# Mutating a minibinder against TATA-box-binding protein

The target is the TATA-box-binding protein of Cenarchaeum symbiosum.

Target sequence: MLDPRTRPRVVNVVSTSDLVQRVSAKKMAAMPCCMYDEAVYGGRCGYIKTPGMQGRVTVFISGKMISVGARSVRASFGQLHEARLHLVRNGAAGDCKIRPVVRNIVATVDAGRNVPIDRISSRMPGAVYDPGSFPGMILKGLDSCSFLVFASGKMVIAGAKSPDELRRSSFDLLTRLNNAGA

Starting binder: MSKAEELKKYFSDRADELLKIMEENEDGEEGVRAYKEYGILSYFLKELYPIPPKSLEELFNNR

Here is the predicted structure of the unmutated complex.
Amino acid sequence: MLDPRTRPRVVNVVSTSDLVQRVSAKKMAAMPCCMYDEAVYGGRCGYIKTPGMQGRVTVFISGKMISVGARSVRASFGQLHEARLHLVRNGAAGDCKIRPVVRNIVATVDAGRNVPIDRISSRMPGAVYDPGSFPGMILKGLDSCSFLVFASGKMVIAGAKSPDELRRSSFDLLTRLNNAGA
Amino acid sequence: MSKAEELKKYFSDRADELLKIMEENEDGEEGVRAYKEYGILSYFLKELYPIPPKSLEELFNNR
Repeated sequence: MLDPRTRPRVVNVVSTSDLVQRVSAKKMAAMPCCMYDEAVYGGRCGYIKTPGMQGRVTVFISGKMISVGARSVRASFGQLHEARLHLVRNGAAGDCKIRPVVRNIVATVDAGRNVPIDRISSRMPGAVYDPGSFPGMILKGLDSCSFLVFASGKMVIAGAKSPDELRRSSFDLLTRLNNAGA
Repeated sequence: MSKAEELKKYFSDRADELLKIMEENEDGEEGVRAYKEYGILSYFLKELYPIPPKSLEELFNNR
């Protein structure tokens, strides 16, 4: 039996904010800790990664920003705030305030043992398992979450928009796996 | 081109498509799906494993 209260480990938080102004491509191309390449998205974004960031921030010329690669909501919002500060300090954007929004939390659960996905996938309505194409079983969960379950017992949860949603989705996944004979 | 290089190019091209969707449709259904796919894609490219062919798009389109 899997423990339904196993805590998921957050591995990637996608969050966004909007500077509500255009960002200078010229300034981004010249400033430190920023990669700007005209071949990427038609030159309409740059990427900021300062030494303290776990991931990076995509900055669109439109002023929209996407944070990826942070392993907590706090760190993800911190990346957006640091990117804002970096842009302002280097004259690429005017001084402003931002209101970060969580868009997606990706987390893992490790059962610590093998899971018989070839046997249990037929007992789970809506499960997709085609090992010739993808080694994991794919499921839909609560609140538009998606689950990937691998025979090794490693699992991925994606689509949660809060830590509370993530915990509920993890509990749901593990309970459903137990009921199917995991 | 090796199989791994083909899949890396496919995921890179898909990431570029997702950037457009995320910028232009952030609050709509298409944006919500794009943020979910992008989170998984960036994790796969970095953490999980280099190569499951084709299944990521199926993940987001399968009901």

Every structure and outcome here comes from computational prediction, with nothing measured in a lab.

## Mutant 1

Q: What happens when the binder takes V to A at position 32 and G to D at 39 (helix 2), plus S to P at 55 (helix 3)?

A: The complex is predicted to be greatly destabilized, so the starting design remains the baseline. Binder G39 originally hydrogen-bonds through its backbone to target N12, while V32 only grazes target K161. Aspartate may crowd the close approach to N12, but no reliable pose emerges and no mutation is isolated.

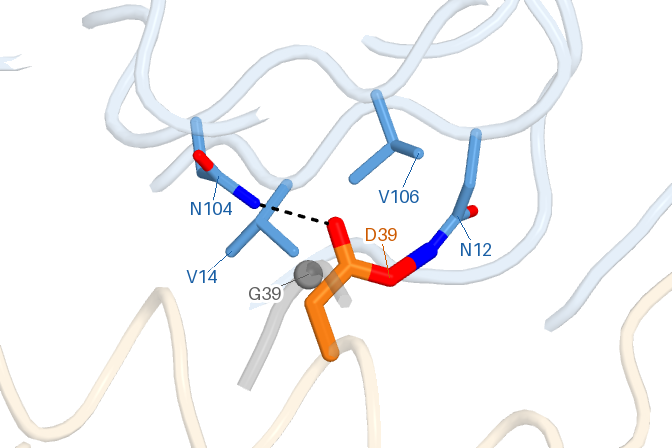
G to D at position 39 near target N12 and V14, with the old residue gray, the new orange and the target blue. Each close-up shows one of several predicted models, with close polar atoms joined by dashes; the text goes by what most predictions agree on, which may be fewer bonds.

## Mutant 2

Q: How do L to F at position 19 (helix 1), Y to H at 35 and Y to M at 43 (both helix 2) fare?

A: They are predicted to destabilize the complex. In the baseline, binder Y35 rests against target T16 and R103, and binder Y43 against target V11 and T108. Smaller replacements may cover these strands less well, though the mutant's placement is uncertain.

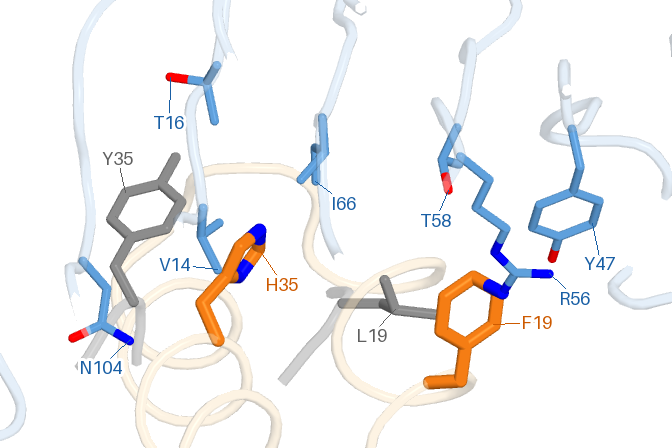
Y to H at position 35 and L to F at 19, with target T16, Y47 and T58.

## Mutant 3

Q: What follows from K to Q at position 20 (helix 1), Y to K at 35 and P to M at 52 (a loop)?

A: Strong destabilization is predicted, with no dependable pose. Lysine at 35 would put a positive charge beside target R103, a plausible penalty. Replacing binder K20, which touches target Y41, or the loop's rigid proline could also contribute.

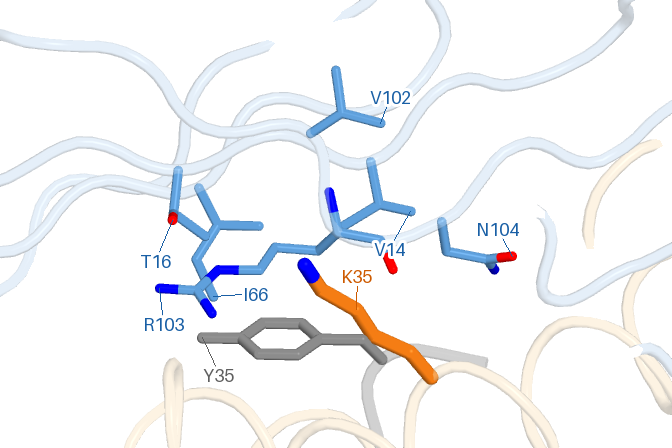
Y to K at position 35, overlaid on the baseline pose near target T16 and R103.

## Mutant 4

Q: What about K to V at position 36, Y to I at 38 and F to L at 44, all in helix 2?

A: This set is predicted to destabilize the complex severely. Baseline K36 hydrogen-bonds to target S146 and the S144 backbone, which valine's side chain cannot do, and binder Y38 lies against target V68. Either loss could matter, but the mutant cannot be placed reliably.

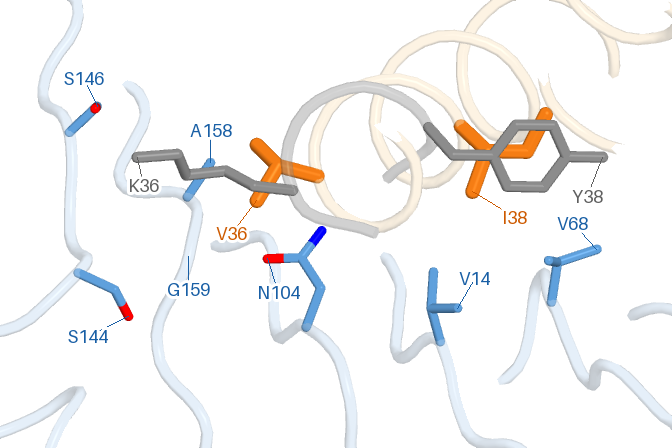
K to V at position 36 and Y to I at 38, with target V68, S144 and S146.

## Mutant 5

Q: What does L to F at position 19 do alone?

A: It is predicted to destabilize the complex. Leucine only brushes target Y41, Y47, T58 and F60, whereas phenylalanine presses against them. The pose shifts, and binder K20 and E23 lose touch with target Y41. The ring may be too bulky here, despite its added contacts.

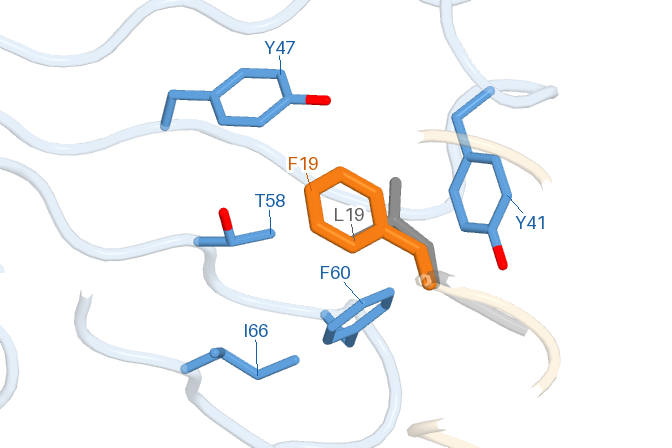
L to F at position 19 among target Y41, Y47, T58 and F60.

## Mutant 6

Q: How does the complex respond to E to L at position 26 (a loop), Y to I at 38 and L to F at 48 (helix 2)?

A: Destabilization is predicted, and the pose becomes uncertain. Leucine cannot keep binder E26's salt bridges to target K64 and R103, but the Y38 ring also disappears, so the cause is unresolved.

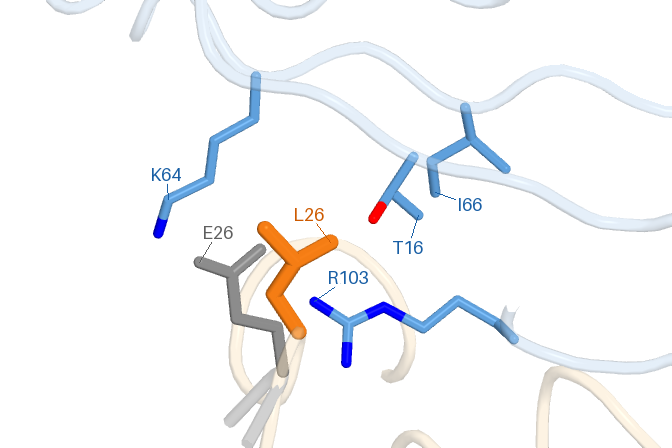
E to L at position 26 beside target K64 and R103.

## Mutant 7

Q: What comes of Y to K at position 35, K to R at 36 and R to Q at 63, the binder's C-terminus?

A: They are predicted to destabilize the complex greatly, leaving no trustworthy pose. Lysine again replaces the ring near target R103, and arginine, although still positive, may fit poorly beside target S144 and S146.

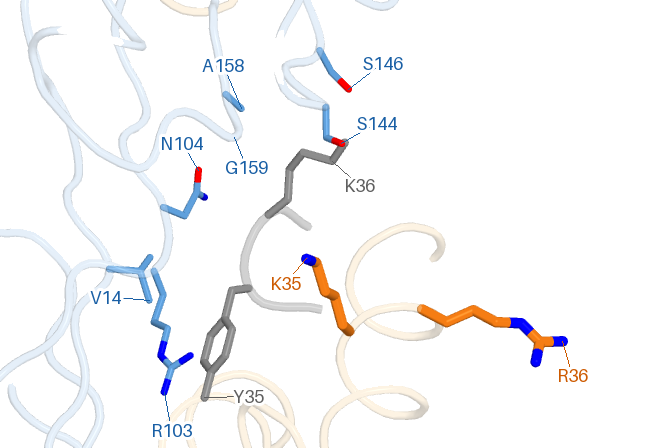
K to R at position 36 and Y to K at 35, overlaid on the baseline pose near target R103 and S146.

## Mutant 8

Q: What is the effect of N to Q at position 62, in helix 3?

A: Predicted stability is about the same, and the baseline stays. Neither amide makes lasting contact with the target.

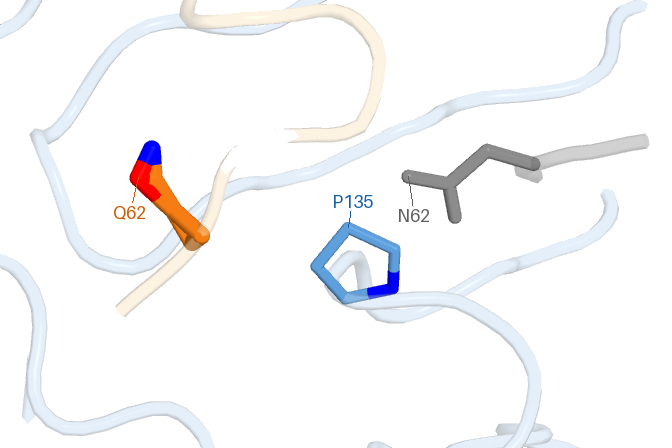
N to Q at position 62 near target P135, with the old binder overlaid on the new pose.

## Mutant 9

Q: How does E to Q at position 23, in helix 1, fare?

A: It is predicted to destabilize the complex. Glutamine still touches target F60 and hydrogen-bonds to S62, but loses glutamate's salt bridge to target R44, its Y41 contacts and its backbone hydrogen bond to K64. The side chains are similar in size, suggesting that charge matters.

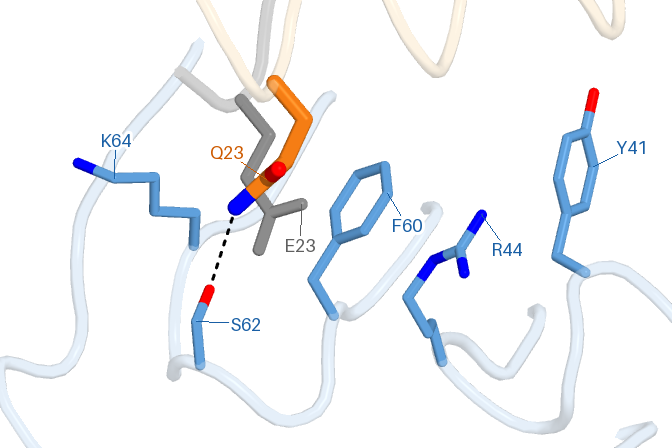
E to Q at position 23 with target Y41, R44, F60 and S62.

## Mutant 10

Q: What does N to D at position 62 do?

A: It leaves predicted stability essentially unchanged and is not kept. Position 62 stays off the interface. The pose shifts, and binder D16 replaces K20 and E23 against target Y41, so losing those contacts need not be costly.

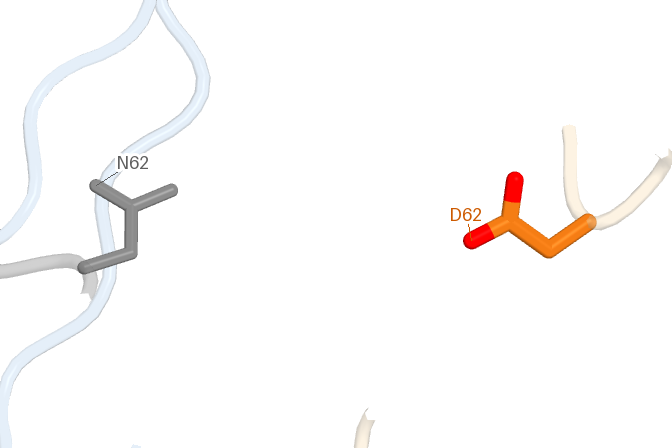
N to D at position 62, with the old binder overlaid on the new pose.

## Mutant 11

Q: What about E to F at position 58, in helix 3?

A: The prediction is neutral, so the baseline holds. Although the pose moves, neither side chain steadily engages the target.

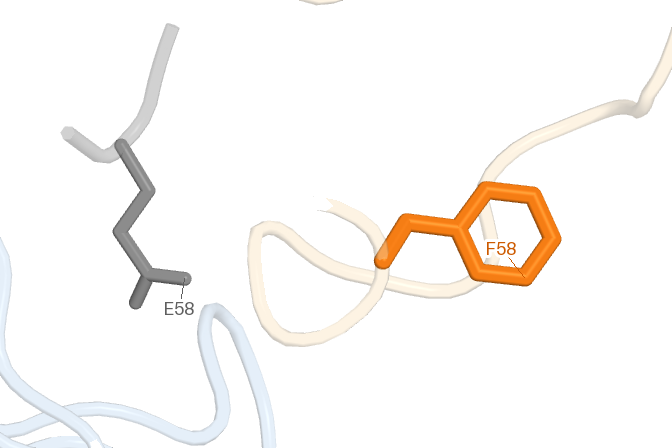
E to F at position 58, with the old binder overlaid on the new pose.

## Mutant 12

Q: What follows from S to T at position 42, in helix 2?

A: It is predicted to stabilize the complex greatly and becomes the baseline. Both residues hydrogen-bond to target N12. The pose shifts and binder E23 loses its packing against target Y41. These contacts do not explain the gain; perhaps the added methyl group seats the helix better.

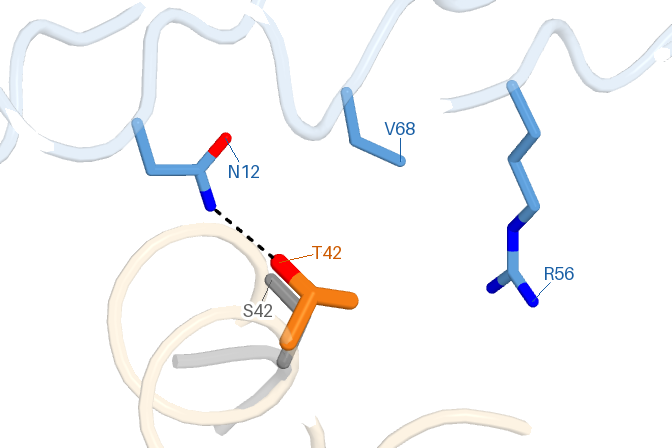
S to T at position 42 with target N12, R56 and V68.

## Mutant 13

Q: How do Y to E at position 43, L to V at 56 and F to L at 60 (the latter two in helix 3) fare?

A: A large destabilization is predicted. Binder E43 still touches target V11 but loses tyrosine's contact with T108, and the pose shifts. A charge may suit this patch poorly. Binder positions 56 and 60 make no steady target contact, though shrinking them could loosen the fold.

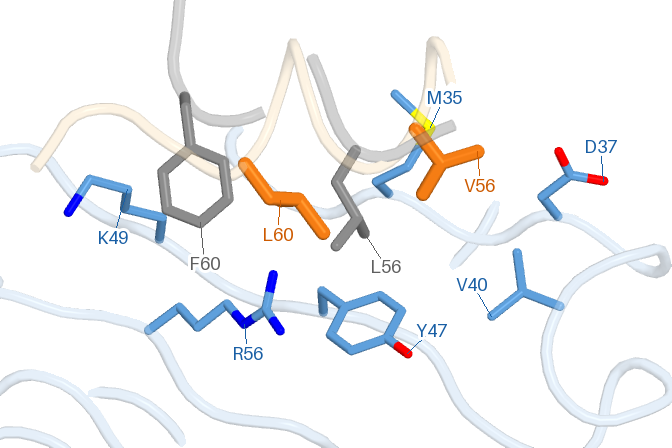
F to L at position 60 and L to V at 56, with target M35, V40 and Y47.

## Mutant 14

Q: What comes of K to L at position 20, E to A at 26 and F to Y at 60?

A: Predicted stability hardly changes, and the mutations are dropped. In a shifted pose, binder L20 meets target R44 instead of Y41, and binder Y60 reaches target M35. Binder A26 loses the salt bridge to target R103 but keeps the backbone hydrogen bond. That bridge may be dispensable, or offset by the new contacts.

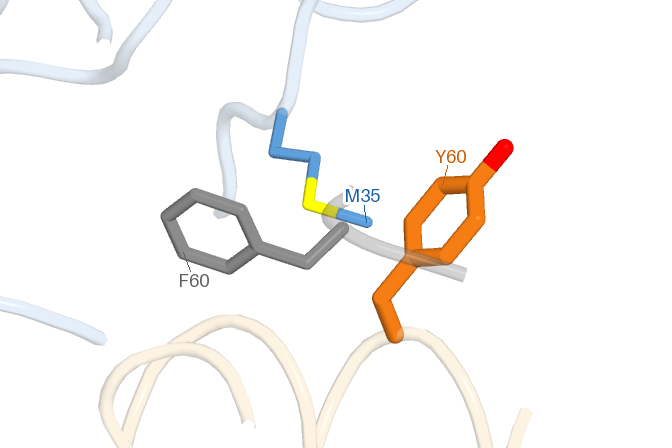
F to Y at position 60 near target M35, with the old binder overlaid on the new pose.

## Mutant 15

Q: What happens with F to M at position 11 (helix 1), Y to F at 35 and K to R at 46 (helix 2)?

A: Together they are predicted to stabilize the complex, and all join the baseline. Binder F35 keeps tyrosine's contacts and adds target V14, suggesting that the hydroxyl is unnecessary. Binder R46 trades lysine's hydrogen bond to the target Q54 backbone for bonds to the V11 and G69 backbones, while staying near positively charged target R71. Binder M11 is off the interface. No single mutation can be credited.

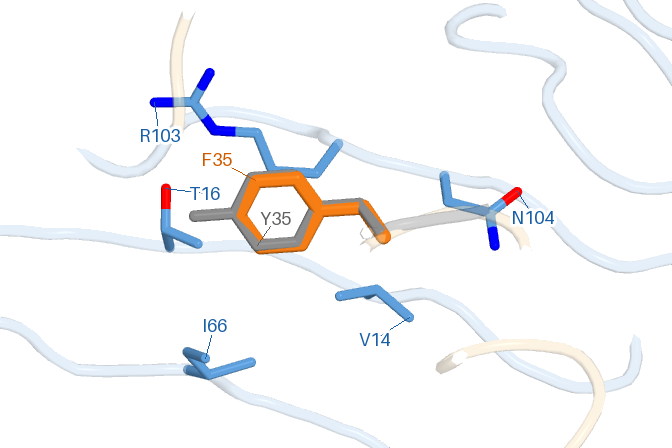
Y to F at position 35 with target V14, T16 and R103.

## Mutant 16

Q: What about I to L at position 40 (helix 2), I to E at 51 (a loop) and R to N at 63?

A: Stabilization is predicted, and this mutant becomes the baseline. Binder L40 sits against target A158 as isoleucine does, while E51 and N63 have no steady target partner. Elsewhere, binder Y38 gains a hydrogen bond to target R56. That bond or leucine's greater helix propensity may help, but the contributions cannot be separated.

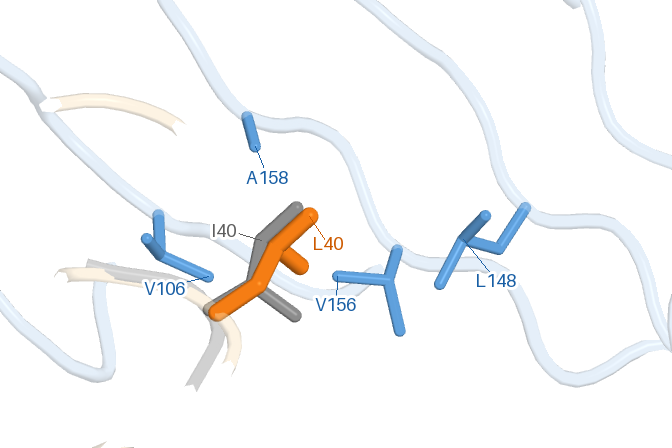
I to L at position 40 among target V106, L148, V156 and A158.

## What the predictions favor

The best design overall is mutant 16, which also carries the mutations of mutants 12 and 15. Its complex is predicted to be far more stable than the starting one.

Final binder: MSKAEELKKYMSDRADELLKIMEENEDGEEGVRAFKEYGLLTYFLRELYPEPPKSLEELFNNN

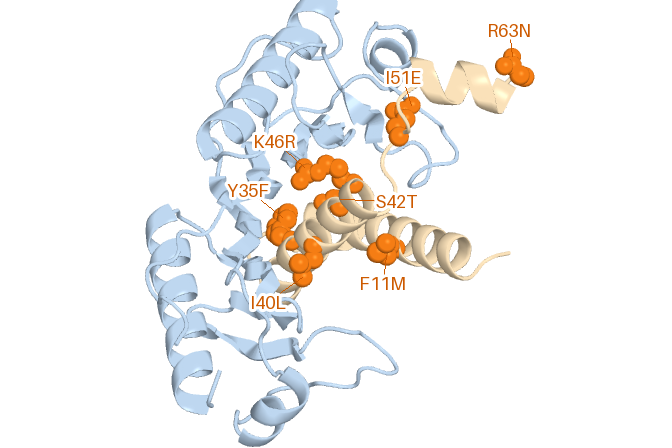
The final complex, with the target pale blue, the binder pale orange and the side chains changed from the start as orange spheres.

Binder helix 2 carries much of the modelled interface, lying against the target's strands. The clearest preference is threonine at 42, beside target N12. Combined mutations suggest keeping aromatic rings at 35, 38 and 43, lysine at 36 and glycine at 39, with F35, L40 and R46 appearing in favored combinations.

On helix 1, the predictions favor leucine over phenylalanine at 19 and glutamate over glutamine at 23. Acidic binder residues 26 and 27 pair with target R103, although alanine at 26 is tolerated in one combination. The substitutions at 58 and 62 make little difference.

The predictions argue against extra bulk at 19 and, less certainly, against charged replacements at 35, 39 or 43.